An arginine on a β-strand stands out at this site on a DUF1830 domain-containing protein from Cyanophyceae. In the starting antibody Fv, aspartates form salt bridges with its side chain while CDR-H3 hydrogen-bonds to its backbone.

Target sequence: MTQTLDSLPSNQSGKILCGYFNATSQIQIARIANVPNCYLERVIFPGQRILFEAPPDAQLEIHTGTKVCAILSDNILCDRLRIN

Starting Fv: VH: EVQLVESGGGLVQPGGSLRLSCAASGFNLNVFDINWVRQAPGKGLEWVGEIDSIGGITTTHYAESVKGRFTISRDDSKNSLYLQMNSLKTEDTAVYYCARTDPWDLIGVSEEWRKDPWGQGTTVTVSS VL: DIVMTQTPLSLSVTPGQPASISCKSSQSLVKYEDINWLNWVLQKPGQSPQRLIYEATNRDSGVPDRFSGSGSGTDFTLKISRVEAEDVGVYYCMQHLSLVTFGQGTKLEIK

Modelled complex:
């Protein structure tokens, strides 16, 4: 019909464009779970850059280790990752 | 709206110099890879060079055919980048495009951020 | 430098018939496990280039579904299932894994 899940503009949804770069030699798991309607969970390889949209008050958790035995090593406010 | 606009093309004699500009809007230049690509009359696309920025560290790379003669630079206050072309040769005659290539793995971003814009091009003619 | 080799360099196709363009790279374009750093780009007559396909297989928004990309690693194919008059132009494969290089281009014409 006329409304879709992707019809909301970024500024109306309160989301910002964020970038994260795994500058380490370790595999990371990046996760957002602290805000409704914004979920992310992704393996990020050494040197990989990811681009995503999130509310500025979302927190990007960085877990290090293997996929089965990862430890939370950082928690970054997404407003600090703002690209635009 | 994500856009790139080139300017500064013109007619120049061999051995001369010219500076091209690429103005960006809708995104910050310092987080994407921007490439200069040229197309000689009747020929295909040829990569000229790139400027890459990660975490405030800027690197540039050039095709062998232009290395030492062309320099890419950036002015963050104008959200613009430049191609300084020195010691121009007749084989540098081409339409010059700036184009964004996305070094990012895109995760759930809206359609406006998925564009990889090319500018409309600016023509450089190197002739006596 | 990664060398990109396109075949054929020219196609003349009757409207409604399929077209297929091959692109081979001198080394694998896969990075981060399963991402192919290969785009297909179309330059229509008198226009700037525009991206059609990213990551070897994904159509950009607004690209008709008669266009499909396939392949991985070093061998890639762009197919047009039914060529239309608006499809004329020069098609390039483009790698951006290491710097940027283009194939030679394939000129598509309607006969």
């Amino acid at each position: 019909m006329t409304q879709t899940l992707d019809s909301l503009p970024s500024n109306q949804s309160g989301k910002i464009l964020c970038g994260y770069f795994n500058a380490t030699s370790q595999i990371q798991i990046a996760r957002i779970a602290n805000v409704p309607n914004c979920y992310l969970e992704r393996v990020i390889f050494p040197g990989q850059r990811i681009l995503f949209e999130a509310p500025p008050d979302a927190q990007l958790e960085i877990h290090t280790g293997t996929k089965v035995c990862a430890i939370l090593s950082d928690n970054i406010l997404c407003d600090r990752l703002r690209i635009n | 709206e994500v856009q790139l606009v080139e300017s500064g093309g013109g007619l120049v004699q061999p051995g001369g110099s010219l500076r091209l500009s690429c103005a960006a809007s809708g995104f910050n230049l310092n987080v994407f890879d921007i490439n200069w690509v040229r197309q000689a009359p009747g020929k295909g696309l040829e990569w000229v060079g790139e400027i890459d920025s990660i975490g405030g560290i800027t690197t540039t790379h050039y095709a062998e055919s232009v290395k030492g003669r062309f320099t890419i630079s950036r002015d963050d206050s104008k959200n613009s980048l430049y191609l300084q072309m020195n010691s121009l040769k007749t084989e540098d005659t081409a339409v010059y495009y700036c184009a964004r290539t996305d070094p990012w793995d895109l995760i759930g971003v809206s359609e406006e951020w998925r564009k990889d814009p090319w500018g409309q091009g600016t023509t450089v003619t190197v002739s006596s | 430098d990664i060398v990109m080799t396109q075949t054929p360099l020219s196609l003349s196709v009757t409207p409604g018939q399929p077209a297929s363009i091959s692109c081979k790279s001198s080394q694998s374009l896969v990075k981060y496990e399963d991402i192919n750093w290969l785009n297909w780009v179309l330059q229509k007559p008198g226009q700037s280039p525009q991206r059609l396909i990213y990551e070897a297989t994904n159509r950009d928004s607004g690209v008709p579904d008669r266009f499909s990309g396939s392949g991985s690693g070093t061998d890639f194919t762009l197919k047009i299932s039914r060529v239309e008059a608006e499809d004329v132009g020069v098609y390039y494969c483009m790698q951006h894994l290491s710097l940027v290089t283009f194939g030679q281009g394939t000129k598509l014409e309607i006969k």

All structures and binding effects here are computed by a model, not measured. Numbering runs sequentially along each chain. Binder residues carry VH or VL, and residues without a prefix belong to the target. Each trial edits the template, the best design so far.

## Trial 1: VH W104Q + VH W113Y + VL Y32D

In CDR-H3, VH W104 covers G19, R49, I50, L51 and I83, while VH W113 touches L17 and N84 and hydrogen-bonds to E53. In CDR-L1, VL Y32 lies against F45, G47 and Q48. With all three replaced, the modelled interface deteriorates. The variant cannot be placed reliably on the target, so its contacts are unknown and no single edit can be blamed.

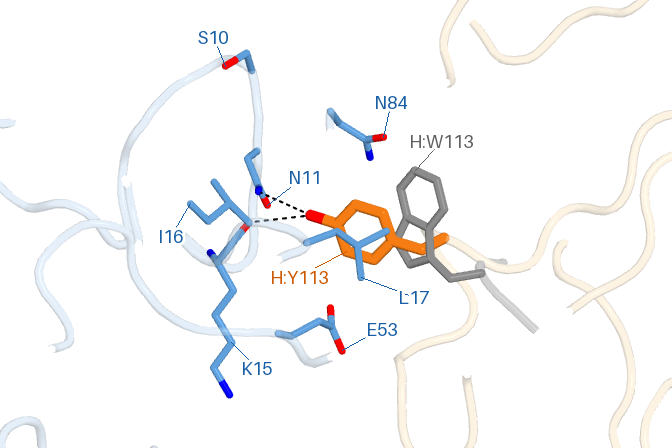
VH W113Y near L17, E53 and N84, with the old side chain in gray, the new one in orange and target residues in blue. Only one of the repeated predictions is pictured each time, with dashes for its possible hydrogen bonds; the discussion ignores those that don't recur across predictions.

## Trial 2: VH P103R

VH P103 in CDR-H3 rests against R49. Arginine here improves the modelled interface greatly, and the variant becomes the template. The new side chain only grazes R49, and VH W113 loses contact with N84, so the contacts do not explain the gain. Removing proline may let the loop backbone settle better along the target strand.

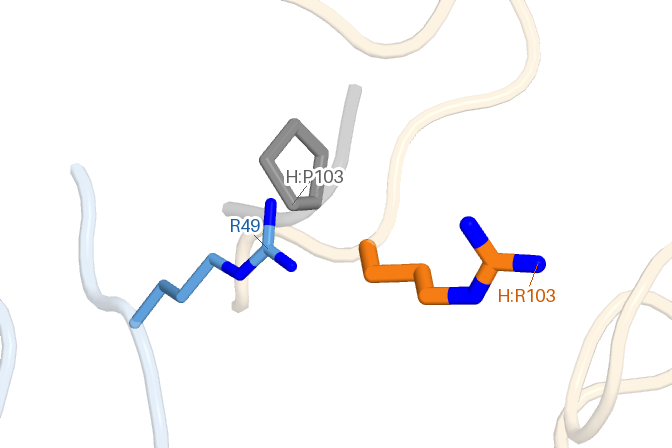
VH P103R beside R49.

## Trial 3: VH F32Y

This edit adds a hydroxyl to VH F32, a CDR-H1 residue that just brushes L51. The modelled interface deteriorates. Tyrosine makes only marginal contact with L17 and I83, so its hydroxyl may take up room without finding a target partner.

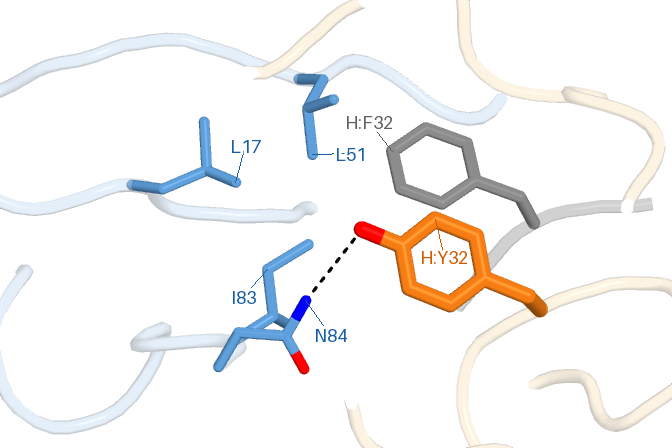
VH F32Y with L17, L51, I83 and N84.

## Trial 4: VH I54E

In CDR-H2, VH I54 leans on F21 and R49. Glutamate leaves the modelled interface essentially unchanged, and the template stays. It touches the same residues without forming a salt bridge to R49, and VH W113 regains N84. Either side chain seems able to supply the modest packing needed here.

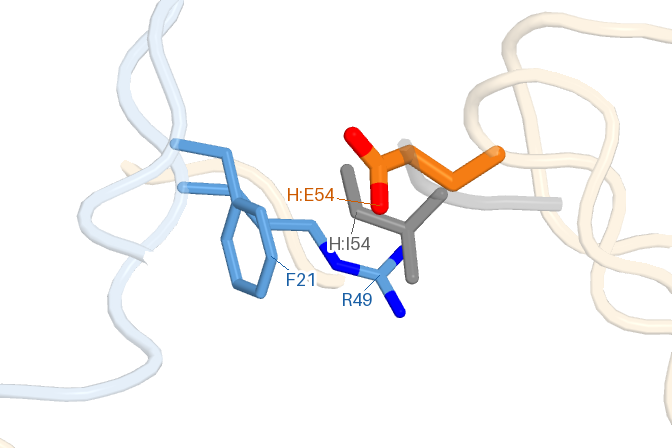
VH I54E next to F21 and R49.

## Trial 5: VL Y32Q

VL Y32 lies across F45, G47 and Q48 and hydrogen-bonds to the G47 backbone. On the change to glutamine, the modelled interface deteriorates sharply. Only the F45 contact survives at this position, although VH W113 picks up N84. The tyrosine ring probably both covers this turn of the target and holds its hydroxyl in place, which a flexible amide cannot reproduce.

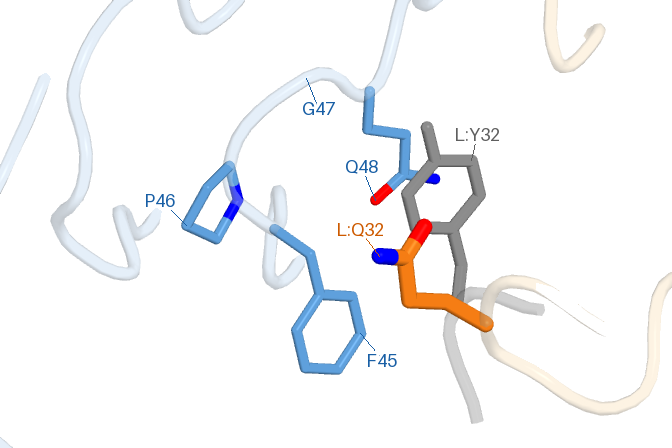
VL Y32Q at F45, P46, G47 and Q48.

## Trial 6: VH W113Q

In the current template, VH W113 sits against P9 and L17. The modelled interface deteriorates when glutamine takes its place. L17 stays in contact but P9 does not, suggesting that a narrow polar side chain covers this nonpolar patch less well than the broad indole.

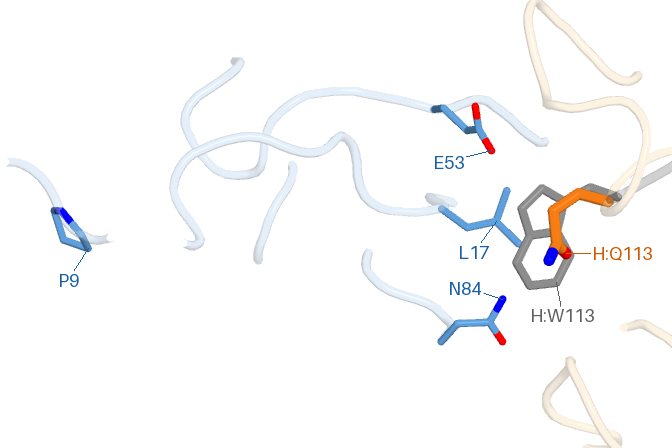
VH W113Q with P9, L17, E53 and N84.

## Trial 7: VH W104V

VH W104 spans G19, R49, I50 and L51. With valine, the modelled interface deteriorates. Of those residues it reaches only L51, the binder shifts on the target, and VH I54 comes away from R49. Because G19 has no side chain, it probably leaves a hollow that a large ring can fill and valine cannot.

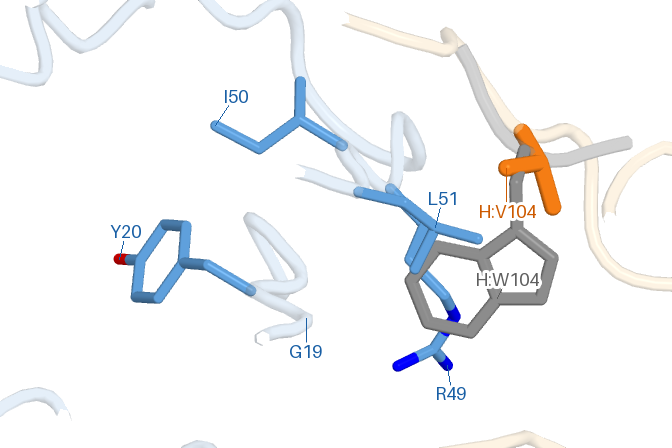
VH W104V among G19, R49, I50 and L51.

## Trial 8: VH I54S + VL Y32D + VL E33D

VH I54 touches F21 and R49, VL Y32 covers F45, G47 and Q48, and VL E33 adjoins F45. Together the edits make the modelled interface deteriorate severely. Serine hydrogen-bonds to R49 but leaves F21, VL D32 keeps only F45, and VL D33 merely skims Q48. Elsewhere, VH V109 reaches L17 and VH R103 comes close to the like-charged R49. Given trial 5, losing the tyrosine is a likely contributor, though it is not isolated here.

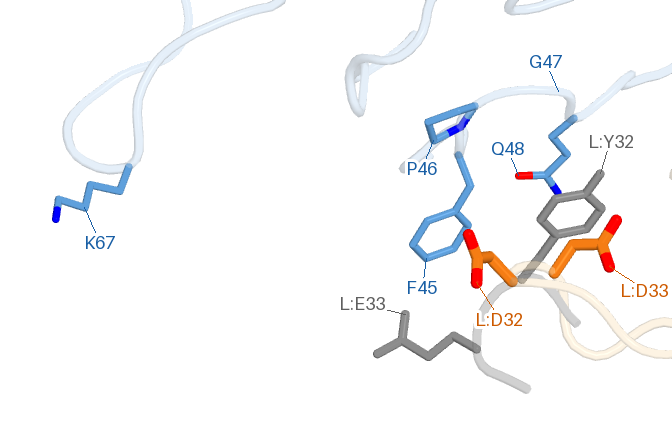
VL Y32D + VL E33D near F45, G47, Q48 and K67.

## Trial 9: VH W113L

Leucine replaces the VH W113 ring that meets P9 and L17, and the modelled interface deteriorates. It retains L17 alone, while E53 loses its contact with VH V109 and a hydrogen bond from VH S110. Since both leucine and glutamine fall short, the size and shape of tryptophan seem to matter beyond simple hydrophobicity.

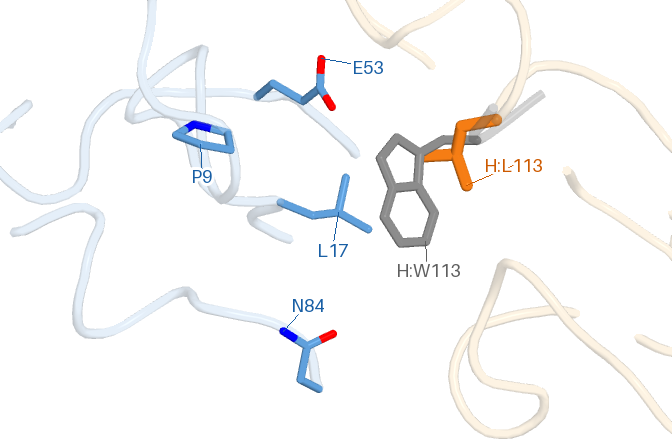
VH W113L with P9, L17, E53 and N84.

## Trial 10: VL Y32N

Asparagine takes the place of VL Y32, which contacts F45 and Q48 and bonds to the G47 backbone. The result is a poorer modelled interface. F45 and Q48 remain in contact, but G47 is lost, as is a hydrogen bond from VH S110 to E53. Keeping Q48 may be why asparagine costs less than glutamine.

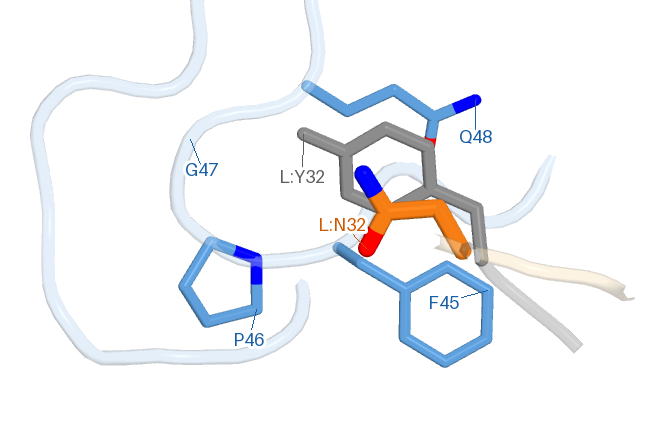
VL Y32N at F45, P46, G47 and Q48.

## Trial 11: VH G108R

VH G108 in CDR-H3 has only a glancing contact with E53. The modelled interface improves with arginine, and the edit joins the template. The new residue hydrogen-bonds to the backbone of Y39. A long side chain ending in hydrogen-bond donors plausibly extends the interface to a loop that glycine cannot reach.

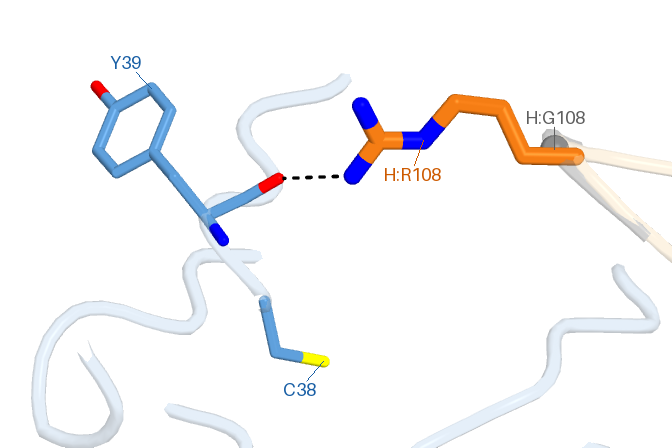
VH G108R beside C38 and Y39.

## Trial 12: VH D105T + VH R108K + VL E33D

VH D105 forms a salt bridge with R42, hydrogen-bonds to Q48 and pairs its backbone with R49 and L51. VH R108 bonds to the Y39 backbone, and VL E33 touches F45. This combination improves the modelled interface, and all three edits carry forward.

Threonine gives up the salt bridge but keeps the hydrogen bonds and adds contact with I50. Lysine still reaches Y39 and aspartate still meets F45, while VH V109 leaves E53. The β-branched threonine may suit a strand-like backbone, but the gain belongs to the set.

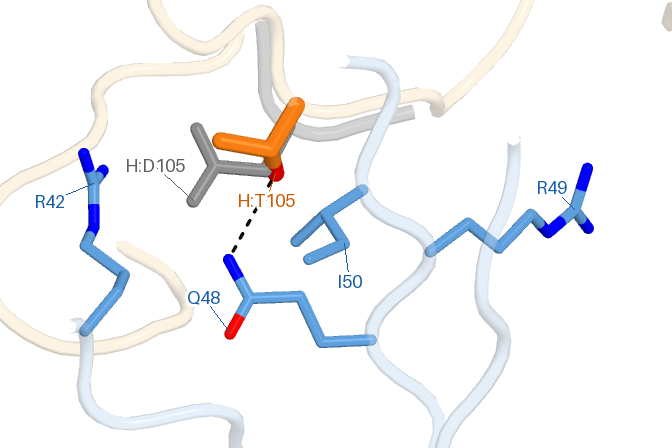
VH D105T among R42, Q48, R49 and I50.

## Trial 13: VH D52F + VH T105D + VH W113Q

VH D52 in CDR-H2 makes a salt bridge with R49, VH T105 runs along the strand from Q48 to L51, and VH W113 now touches L17 and N84. The modelled interface deteriorates steeply. Phenylalanine hardly meets R49, VH D105 loses I50 without recovering the R42 salt bridge, and glutamine keeps only L17. VL Y32 also stops resting on G47, although VH K108 gains a backbone bond to E53. The tryptophan edit is unfavorable alone in trial 6, and the lost charge pair at R49 probably adds to the cost.

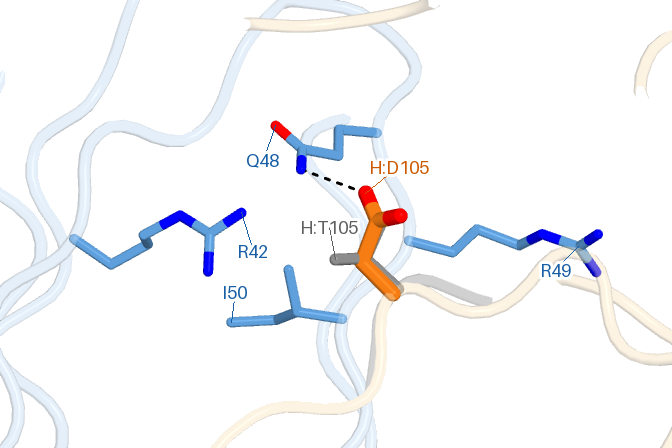
VH T105D among R42, Q48, R49 and I50.

## Trial 14: VH G55I + VH L106G + VL D33E

VH G55 in CDR-H2 has no consistent target contact, VH L106 rests on L51, and VL D33 adjoins F45. A large deterioration of the modelled interface follows. Isoleucine reaches F21 and glutamate keeps F45, but glycine nearly lets go of L51, which VH W113 now touches. VH T105 loses I50, and VH I107 loses both R42 and I50. A flexible glycine may loosen this stretch of CDR-H3, though its effect cannot be separated from the others.

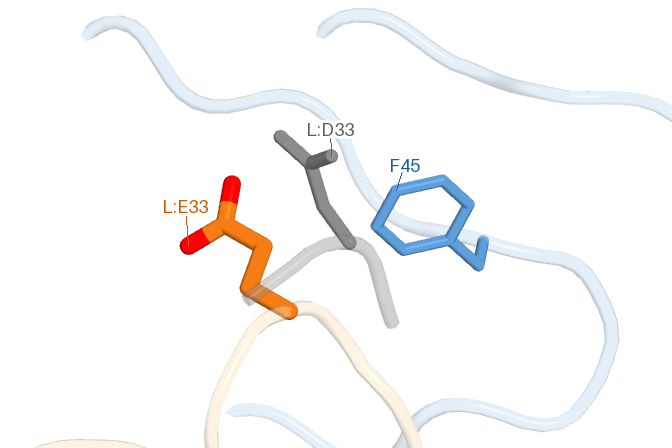
VL D33E beside F45.

## Trial 15: VH W104M

VH W104 lies over G19, R49, I50, L51 and I83 in this template. With methionine, the modelled interface deteriorates. The new side chain holds only R49 and L51, VH D52 loses its salt bridge to R49, and VH T105 leaves I50. As with valine, the losses spread to other binder residues, suggesting that the indole helps seat them.

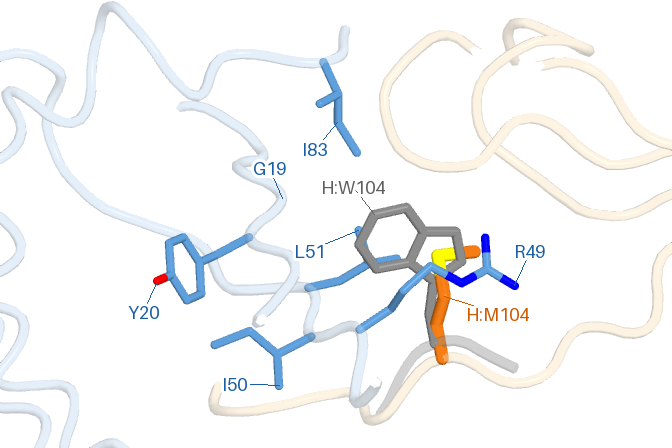
VH W104M among G19, R49, I50, L51 and I83.

## Trial 16: VH L106W

VH L106 makes a nonpolar contact with L51. Enlarging it to tryptophan causes the modelled interface to deteriorate. The ring still touches only L51, and while VH V109 gains L17 and E53, VH D33 loses its salt bridge to R49. The extra bulk may displace the surrounding loops.

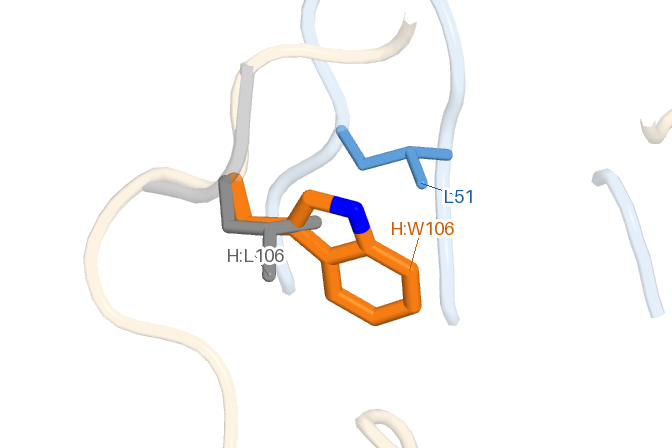
VH L106W beside L51.

## Final design and what the target favors

The best design overall is the variant from trial 12: VH: EVQLVESGGGLVQPGGSLRLSCAASGFNLNVFDINWVRQAPGKGLEWVGEIDSIGGITTTHYAESVKGRFTISRDDSKNSLYLQMNSLKTEDTAVYYCARTDRWTLIKVSEEWRKDPWGQGTTVTVSS VL: DIVMTQTPLSLSVTPGQPASISCKSSQSLVKYDDINWLNWVLQKPGQSPQRLIYEATNRDSGVPDRFSGSGSGTDFTLKISRVEAEDVGVYYCMQHLSLVTFGQGTKLEIK

It differs from the start by VH P103R + VH D105T + VH G108K + VL E33D. Its modelled interface is greatly improved over the start and is predicted with confidence.

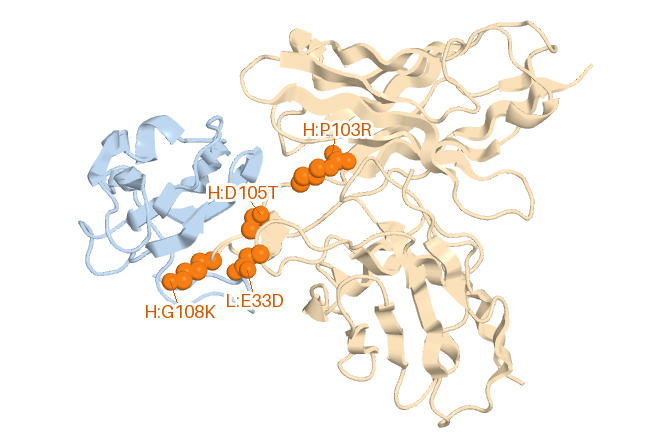
The whole final complex, with the target in pale blue, the binder in pale orange and side chains that differ from the start as orange spheres.

The predictions favor a CDR-H3 that pairs with the target strand, using the backbones of VH T105 and VH I107 against R49 and L51, with VH S110 bonding to E53. Aromatic side chains flank that pairing: tryptophan at VH 104 over G19 and the strand, tryptophan at VH 113 on L17, and tyrosine at VL 32 on the turn from F45 to Q48. Aspartates at VH 33 and VH 52 balance the charge of R49.

The model also prefers arginine to proline at VH 103, a long hydrogen-bond donor at VH 108 for the Y39 backbone, and a medium-sized nonpolar leucine at VH 106. VH 54 accepts isoleucine or glutamate, and the R42 salt bridge appears dispensable. The predictions argue against shrinking any of the three aromatics, placing tyrosine at VH 32 or enlarging VH 106. On the weaker evidence of combined edits, they also disfavor glycine at VH 106 and the loss of the acid at VH 52.